Interviewer: The target is the ArnR1-like winged helix-turn-helix domain-containing protein from Sulfolobus acidocaldarius.

Target sequence: MRRKKRSSIQIVISILEGCRSGVKKTKLLYVTNLSSRPFYKYMKVLEESGLIYFEPSTREYILAPKGRNVLEKSKRYLELLEQLDKIRPDITDLIDRVKEDKRKGK

Starting nanobody, numbered sequentially: QVQLQESGGGLVQPGGSLRLSCAASGSTSSIDIMGWYRQVPGKERELVATIDSDGDILFADSARGRFTISRGNAKNTVYLQMNNLKPEDTAVYYCWSMVPDPDAPDTWGQGTQVTVSS

Co-folded model of the target and the binder:
Amino acid sequence: MRRKKRSSIQIVISILEGCRSGVKKTKLLYVTNLSSRPFYKYMKVLEESGLIYFEPSTREYILAPKGRNVLEKSKRYLELLEQLDKIRPDITDLIDRVKEDKRKGK
Amino acid sequence: QVQLQESGGGLVQPGGSLRLSCAASGSTSSIDIMGWYRQVPGKERELVATIDSDGDILFADSARGRFTISRGNAKNTVYLQMNNLKPEDTAVYYCWSMVPDPDAPDTWGQGTQVTVSS
Repeated sequence: MRRKKRSSIQIVISILEGCRSGVKKTKLLYVTNLSSRPFYKYMKVLEESGLIYFEPSTREYILAPKGRNVLEKSKRYLELLEQLDKIRPDITDLIDRVKEDKRKGK
Repeated sequence: QVQLQESGGGLVQPGGSLRLSCAASGSTSSIDIMGWYRQVPGKERELVATIDSDGDILFADSARGRFTISRGNAKNTVYLQMNNLKPEDTAVYYCWSMVPDPDAPDTWGQGTQVTVSS
């Protein structure tokens, strides 16, 4: 049985949400349920982008001000994608029919 | 390169205890986190417990209060003490480790069966 796949934006949201109050990397690994390659890849990108930072005294990752802004935008973006996905199949279906009728000249 | 060898699985009655062991060999100095996952047939693997190189421990909710995790003297061995076992703890338990390198894959043991039967 295959696990339901999460989008990259959902994973980013999980990490940024976890970092709101400071969080150990073991907790982030648990909540994201990622293997090592994607986990360290996400953490590297988020840290290099200035969205989270590591606090050596507590050994916790903390959400930076830029990260709070991106977190809110990411949630809104995902909400809008869900709305768009409700109507997209009807549109793509129509466009596929138009393409087929045009008998693509290749 | 890291290799993991589990031991300690078996059959136990509800309420019983088991201690799983995992020995790491190879390039063990680079290991960041070690721990245990388990898999029930037909379900995805789930994390049970982890311990990192600084000694920070995390338990999944299902394990909290009943399981403990520790490192051996050489820090290349991890133990999972499982107490008050329940039938829902029946699974294949995998030792697991990761290094802090986005290009390195996880390392998994072969798995050890834990069966809790009434």

Designer: Every structure and binding outcome here is a prediction, and nothing is measured.

Interviewer: Will the target be bound less tightly after mutating the binder's proline 105 to glutamate, in CDR3?

Designer: No, about equally tightly in the prediction. Pro105 grazes the target's Ser36 and Arg37, while glutamate only grazes Arg37 and forms no salt bridge. The binder's Ala104 and Asp106 lose backbone hydrogen bonds to Ser36, at no apparent cost. The starting design remains the running best.

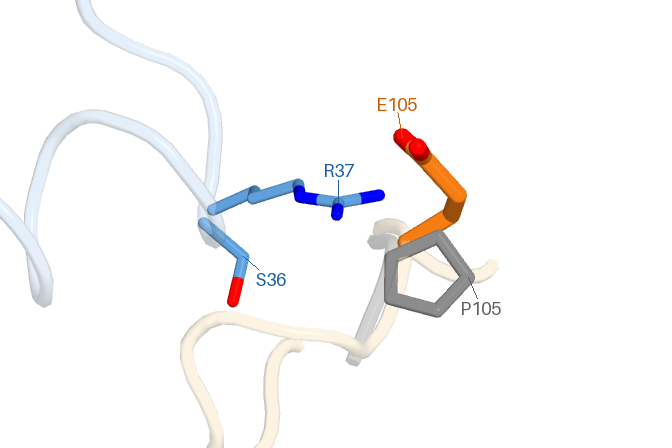
Proline 105 to glutamate beside Ser36 and Arg37, with the old side chain gray, the new one orange and target residues blue. These views use one predicted model apiece and draw its polar contacts as dashes; the text goes by what most predictions agree on, which may be fewer bonds.

Interviewer: What follows for binding from aspartate 103 to glycine, also in CDR3?

Designer: Nothing, as modelled. Asp103 hydrogen-bonds through its backbone to the target's Arg37, which glycine hardly reaches. Neither that bond nor the acid seems essential, and the running best stands.

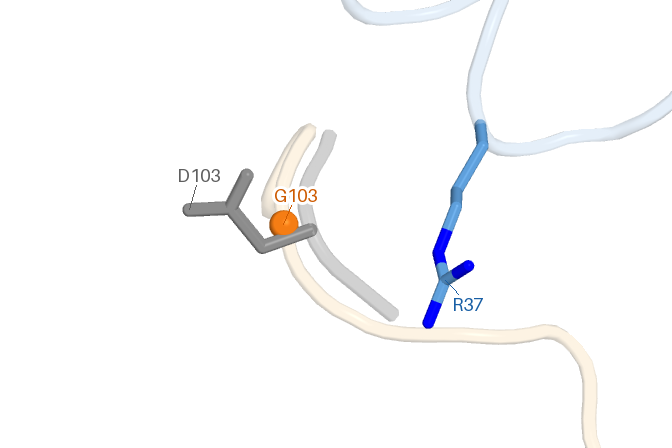
Aspartate 103 to glycine, with the target's Arg37.

Interviewer: Real talk, is leucine 58 to tyrosine in CDR2 bad news?

Designer: No, good news: predicted binding rises. Both residues rest against Thr26, Lys27 and Tyr30 on a target helix, but a broad ring probably covers them better. Nearby, the binder's Asp52 gains contact with the target's Lys25, and Asp56 takes over from Asp54 in a salt bridge to the target's Arg59. Tyr58 joins the running best.

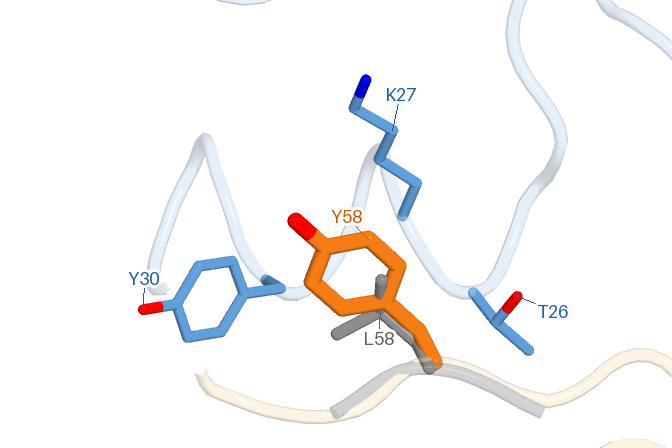
Leucine 58 to tyrosine, with the target's Thr26, Lys27 and Tyr30.

Interviewer: Does the grip loosen with aspartate 103 to proline?

Designer: No, it is predicted to tighten. Proline trades the backbone hydrogen bond to the target's Arg37 for packing against that residue, while the binder's Asp106 loses a hydrogen bond to the target's Ser36. Glycine made no difference here, so I infer that proline's ring or stiffness helps, rather than simply removing the acid. Pro103 is carried forward.

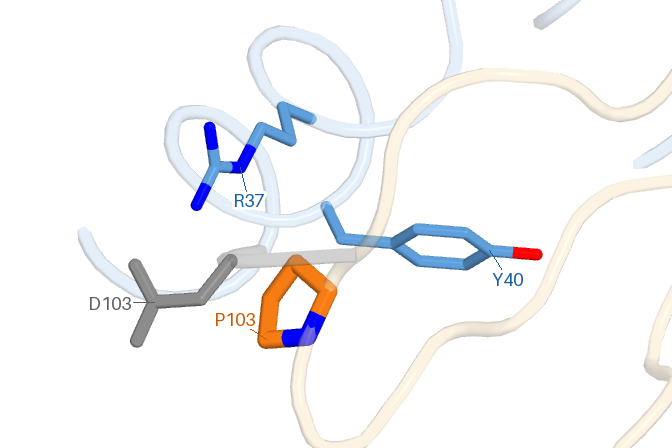
Aspartate 103 to proline, with the target's Arg37 and Tyr40.

Interviewer: Sum up the effect of isoleucine 57 to leucine, in CDR2.

Designer: No real change in computed binding. Ile57 only brushes the target's Thr26, whereas leucine makes a backbone hydrogen bond to it. That bond brings no evident gain, so Ile57 stays.

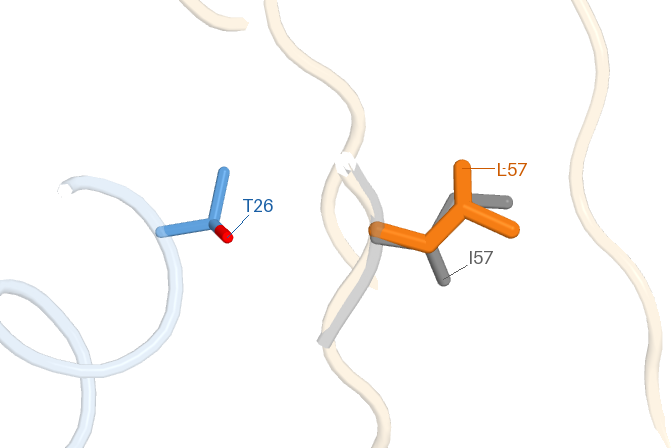
Isoleucine 57 to leucine, with the target's Thr26.

Interviewer: Is proline 100 to arginine in CDR3 bad news?

Designer: No, predicted binding improves. Arginine keeps proline's contact with the target's Tyr40, although it brings a positive charge near the target's Lys25. The binder's Asp52 gains a salt bridge to that lysine, and Pro103 now meets Tyr40. These gains may outweigh the repulsion. Arg100 enters the running best.

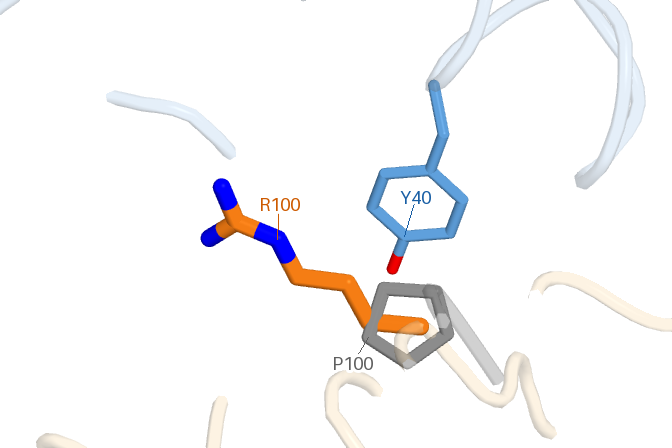
Proline 100 to arginine, with the target's Tyr40.

Interviewer: With Arg100 in place, does isoleucine 57 to leucine weaken binding?

Designer: No, the prediction is about level. Again a glancing contact with the target's Thr26 becomes a backbone hydrogen bond. These similar side chains appear interchangeable here, and the running best keeps isoleucine.

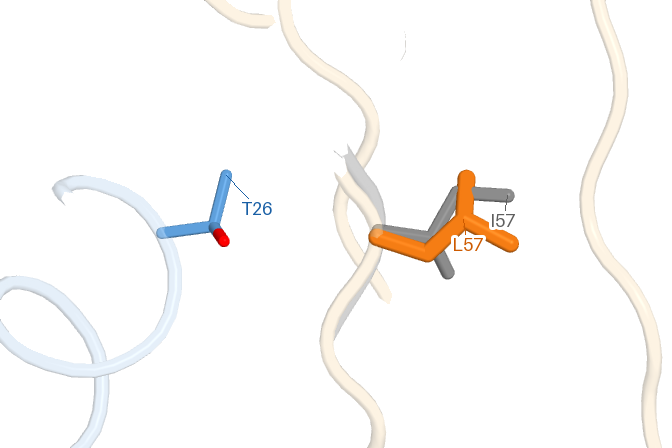
Isoleucine 57 to leucine, shown with Thr26 of the target.

Interviewer: Briefly, what comes of aspartate 106 to tyrosine, in CDR3?

Designer: A steep decline in predicted binding. Asp106 lies against the target's Ser35 and Ser36 and hydrogen-bonds to the Ser36 backbone. Tyrosine touches both serines but bonds to the backbone of the target's Leu34 instead, and the binder's Pro105 loses its packing on Arg37. A small acid is well suited to accepting a backbone hydrogen bond where a loop enters a helix, which may explain the drop. Asp106 stays.

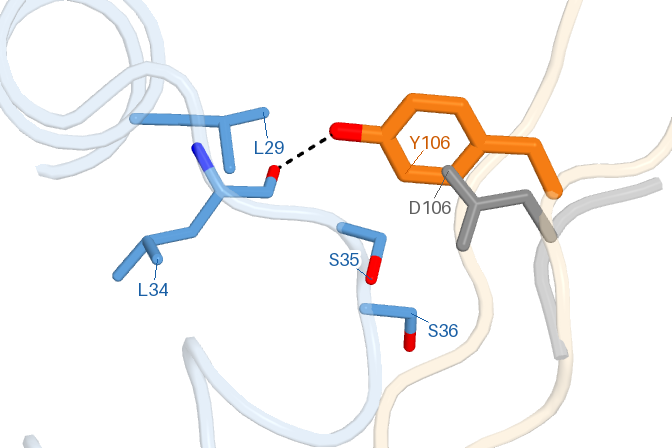
Aspartate 106 to tyrosine, with the target's Leu29, Leu34, Ser35 and Ser36.

Interviewer: Frankly, does aspartate 56 to tyrosine in CDR2 spell trouble?

Designer: Yes, predicted binding suffers badly. Asp56 forms salt bridges with the target's Lys24, in a loop, and Arg59, on a strand. Tyrosine still touches Lys24 but has no charge to pair with either. The binder's Asp54 picks up Arg59, yet Asp52 loses its bridge to the target's Lys25, and Asp32 and Ile33 lose packing on the target's Tyr40 and Leu29, respectively. The running best is unchanged.

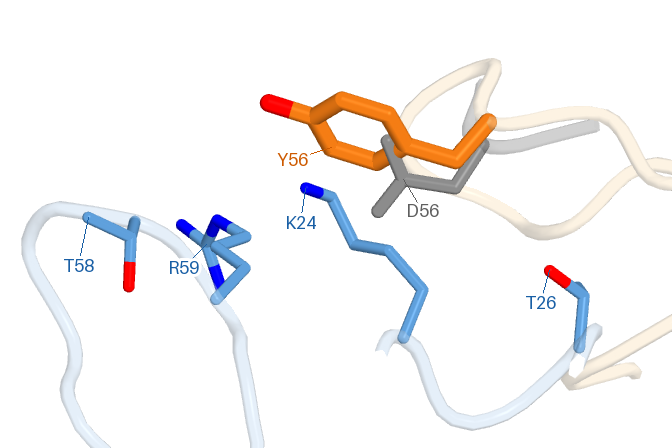
Aspartate 56 to tyrosine, with the target's Lys24, Thr26, Thr58 and Arg59.

Interviewer: Will the target be held less tightly after methionine 34 to isoleucine, in CDR1?

Designer: No, more tightly, as modelled. Neither residue makes steady contact with the target, so the effect is presumably indirect. The binder's Asp32 gains packing on the target's Lys25, while in the framework Leu47 reaches the target's Leu29 and Asp61 makes a backbone hydrogen bond to its Tyr30. The branched side chain may settle the nanobody differently. Ile34 is carried forward.

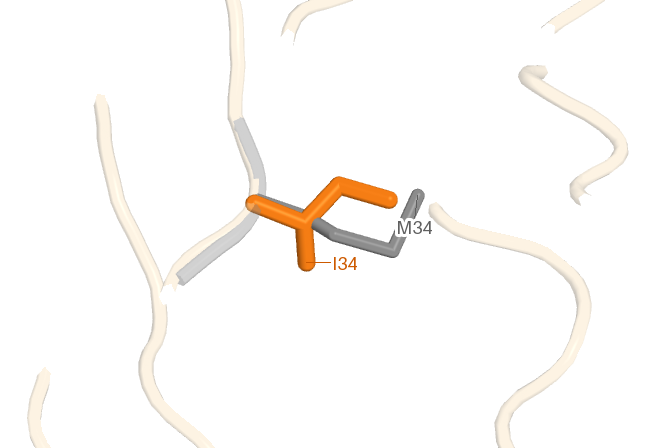
Methionine 34 to isoleucine, with no target residue near enough to draw.

Interviewer: Give me a short verdict on aspartate 32 to serine, in CDR1.

Designer: A large predicted decline. Asp32 nestles against the target's Lys25 and Tyr40, with a salt bridge to the first and a hydrogen bond to the second. With serine, no reliable bound arrangement emerges, so I can only infer that a shorter, uncharged group cannot serve both partners. Asp32 stays.

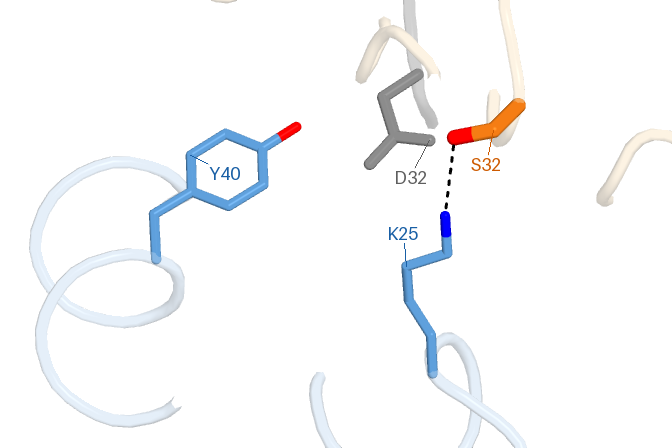
Aspartate 32 to serine, with the target's Lys25 and Tyr40.

Interviewer: Is methionine 98 to tyrosine in CDR3 bad news?

Designer: Yes, expected binding falls sharply. Met98 fits among the target's Leu29, Ser36, Phe39 and Tyr40, a largely hydrophobic patch on its helices. The tyrosine variant cannot be placed with confidence. A rigid ring may not fit where a flexible chain does, and the running best keeps methionine.

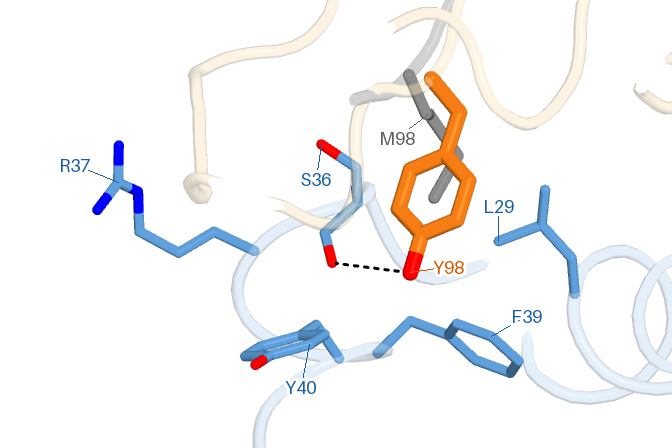
Methionine 98 to tyrosine, with the target's Leu29, Ser36, Arg37, Phe39 and Tyr40.

Interviewer: Does the hold weaken with aspartate 32 to alanine?

Designer: Yes, it is predicted to be far weaker, and the modelled complex is uncertain. Alanine can supply neither the salt bridge to the target's Lys25 nor the hydrogen bond to its Tyr40. Together with serine, this suggests the carboxylate matters, and Asp32 is retained.

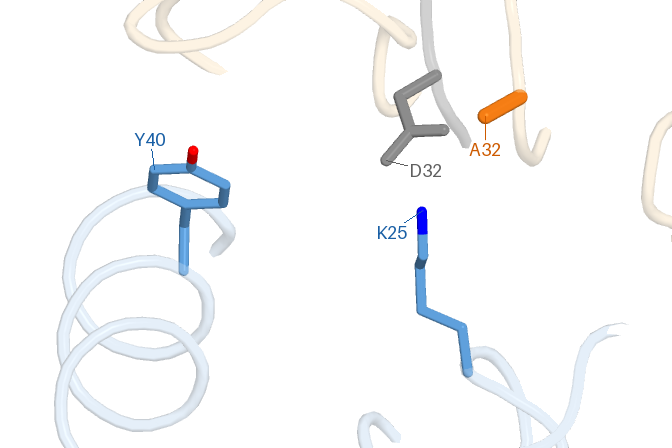
Aspartate 32 to alanine, with the target's Lys25 and Tyr40.

Interviewer: What does arginine 100 to valine do?

Designer: A large drop in computed binding. Valine removes the like charge near the target's Lys25 but scarcely reaches Tyr40, which both proline and arginine lie against. The binder's Asp32, Leu47 and Asp52 also lose packing, although Asp54 gains a bridge to the target's Arg59. Covering Tyr40 seems to matter more than relieving the repulsion. Arg100 stays.

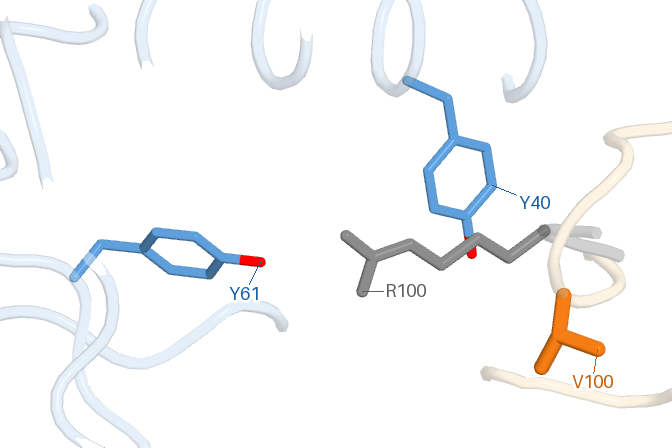
Arginine 100 to valine, with the target's Tyr40 and Tyr61.

Interviewer: Real talk, does valine 99 to glycine in CDR3 hurt?

Designer: Yes, predicted binding suffers. Both residues merely skim the target's Ser36 and Tyr40, so direct contacts don't explain it. The binder's Asp32 loses packing on Tyr40, and Asp61 loses its bond to the target's Tyr30. Glycine may leave the loop too flexible. Val99 remains.

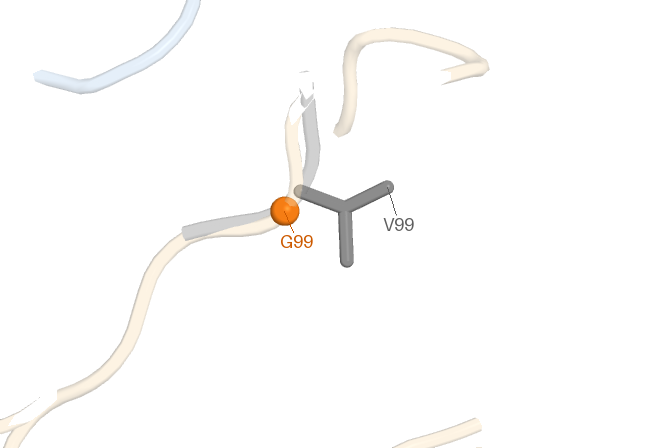
Valine 99 to glycine, with no target residue close enough to show.

Interviewer: Will the target be bound less tightly after aspartate 56 to arginine?

Designer: Yes, much less tightly in the prediction, with no dependable bound structure. The acid that bridges the target's Lys24 and Arg59 becomes a positive group that would probably repel both. As with tyrosine, losing the negative charge appears costly. The running best keeps Asp56.

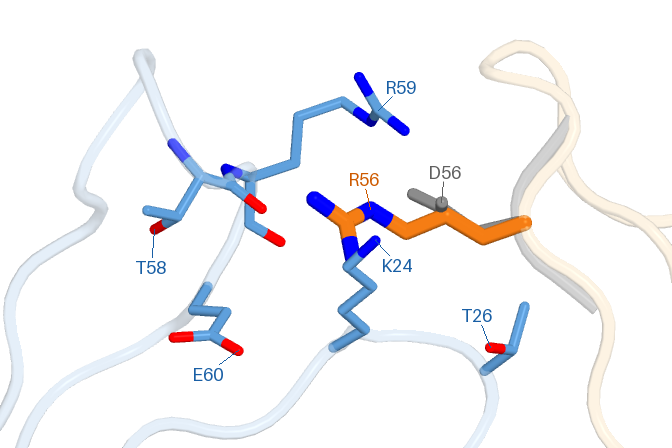
Aspartate 56 to arginine, laid onto the earlier design's pose, with the target's Lys24, Thr26, Thr58, Arg59 and Glu60.

Interviewer: Which design comes out best overall?

Designer: The one combining methionine 34 to isoleucine, leucine 58 to tyrosine, proline 100 to arginine and aspartate 103 to proline. It is predicted to bind far better than the start, with a confidently modelled interface.

Final sequence: QVQLQESGGGLVQPGGSLRLSCAASGSTSSIDIIGWYRQVPGKERELVATIDSDGDIYFADSARGRFTISRGNAKNTVYLQMNNLKPEDTAVYYCWSMVRDPPAPDTWGQGTQVTVSS

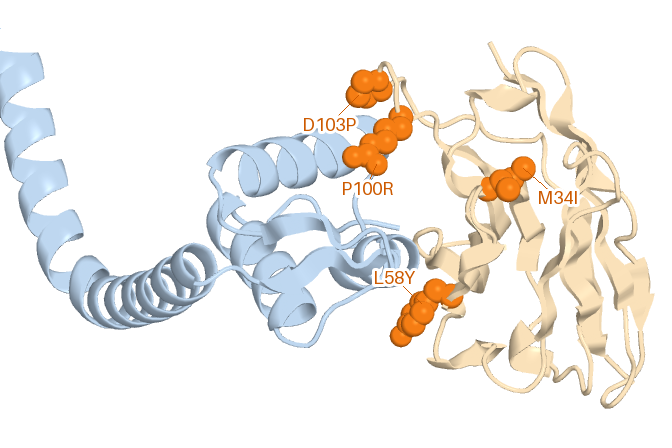
The final complex, with the target pale blue, the binder pale orange and the side chains that differ from the start as orange spheres.

Interviewer: So what does this target want from a binder?

Designer: The predictions favor acids facing its basic residues: Asp32 for the target's Lys25 and Tyr40, supported by Asp52 at Lys25, and Asp56 for Lys24 and Arg59. They also favor a small acid at binder position 106, against the backbone of the target's Ser36.

For packing, they favor flexible Met98 in the target's Leu29, Phe39 and Tyr40 patch, aromatic Tyr58 over its Thr26, Lys27 and Tyr30, and long Arg100 and compact Pro103 against its Tyr40. Ile34 and Val99 seem to help indirectly, while position 57 tolerates leucine and position 105 tolerates glutamate on the starting design.

They argue against removing the binder's acids at 32, 56 or 106, forcing tyrosine into 98, or shrinking 99 to glycine or 100 to valine.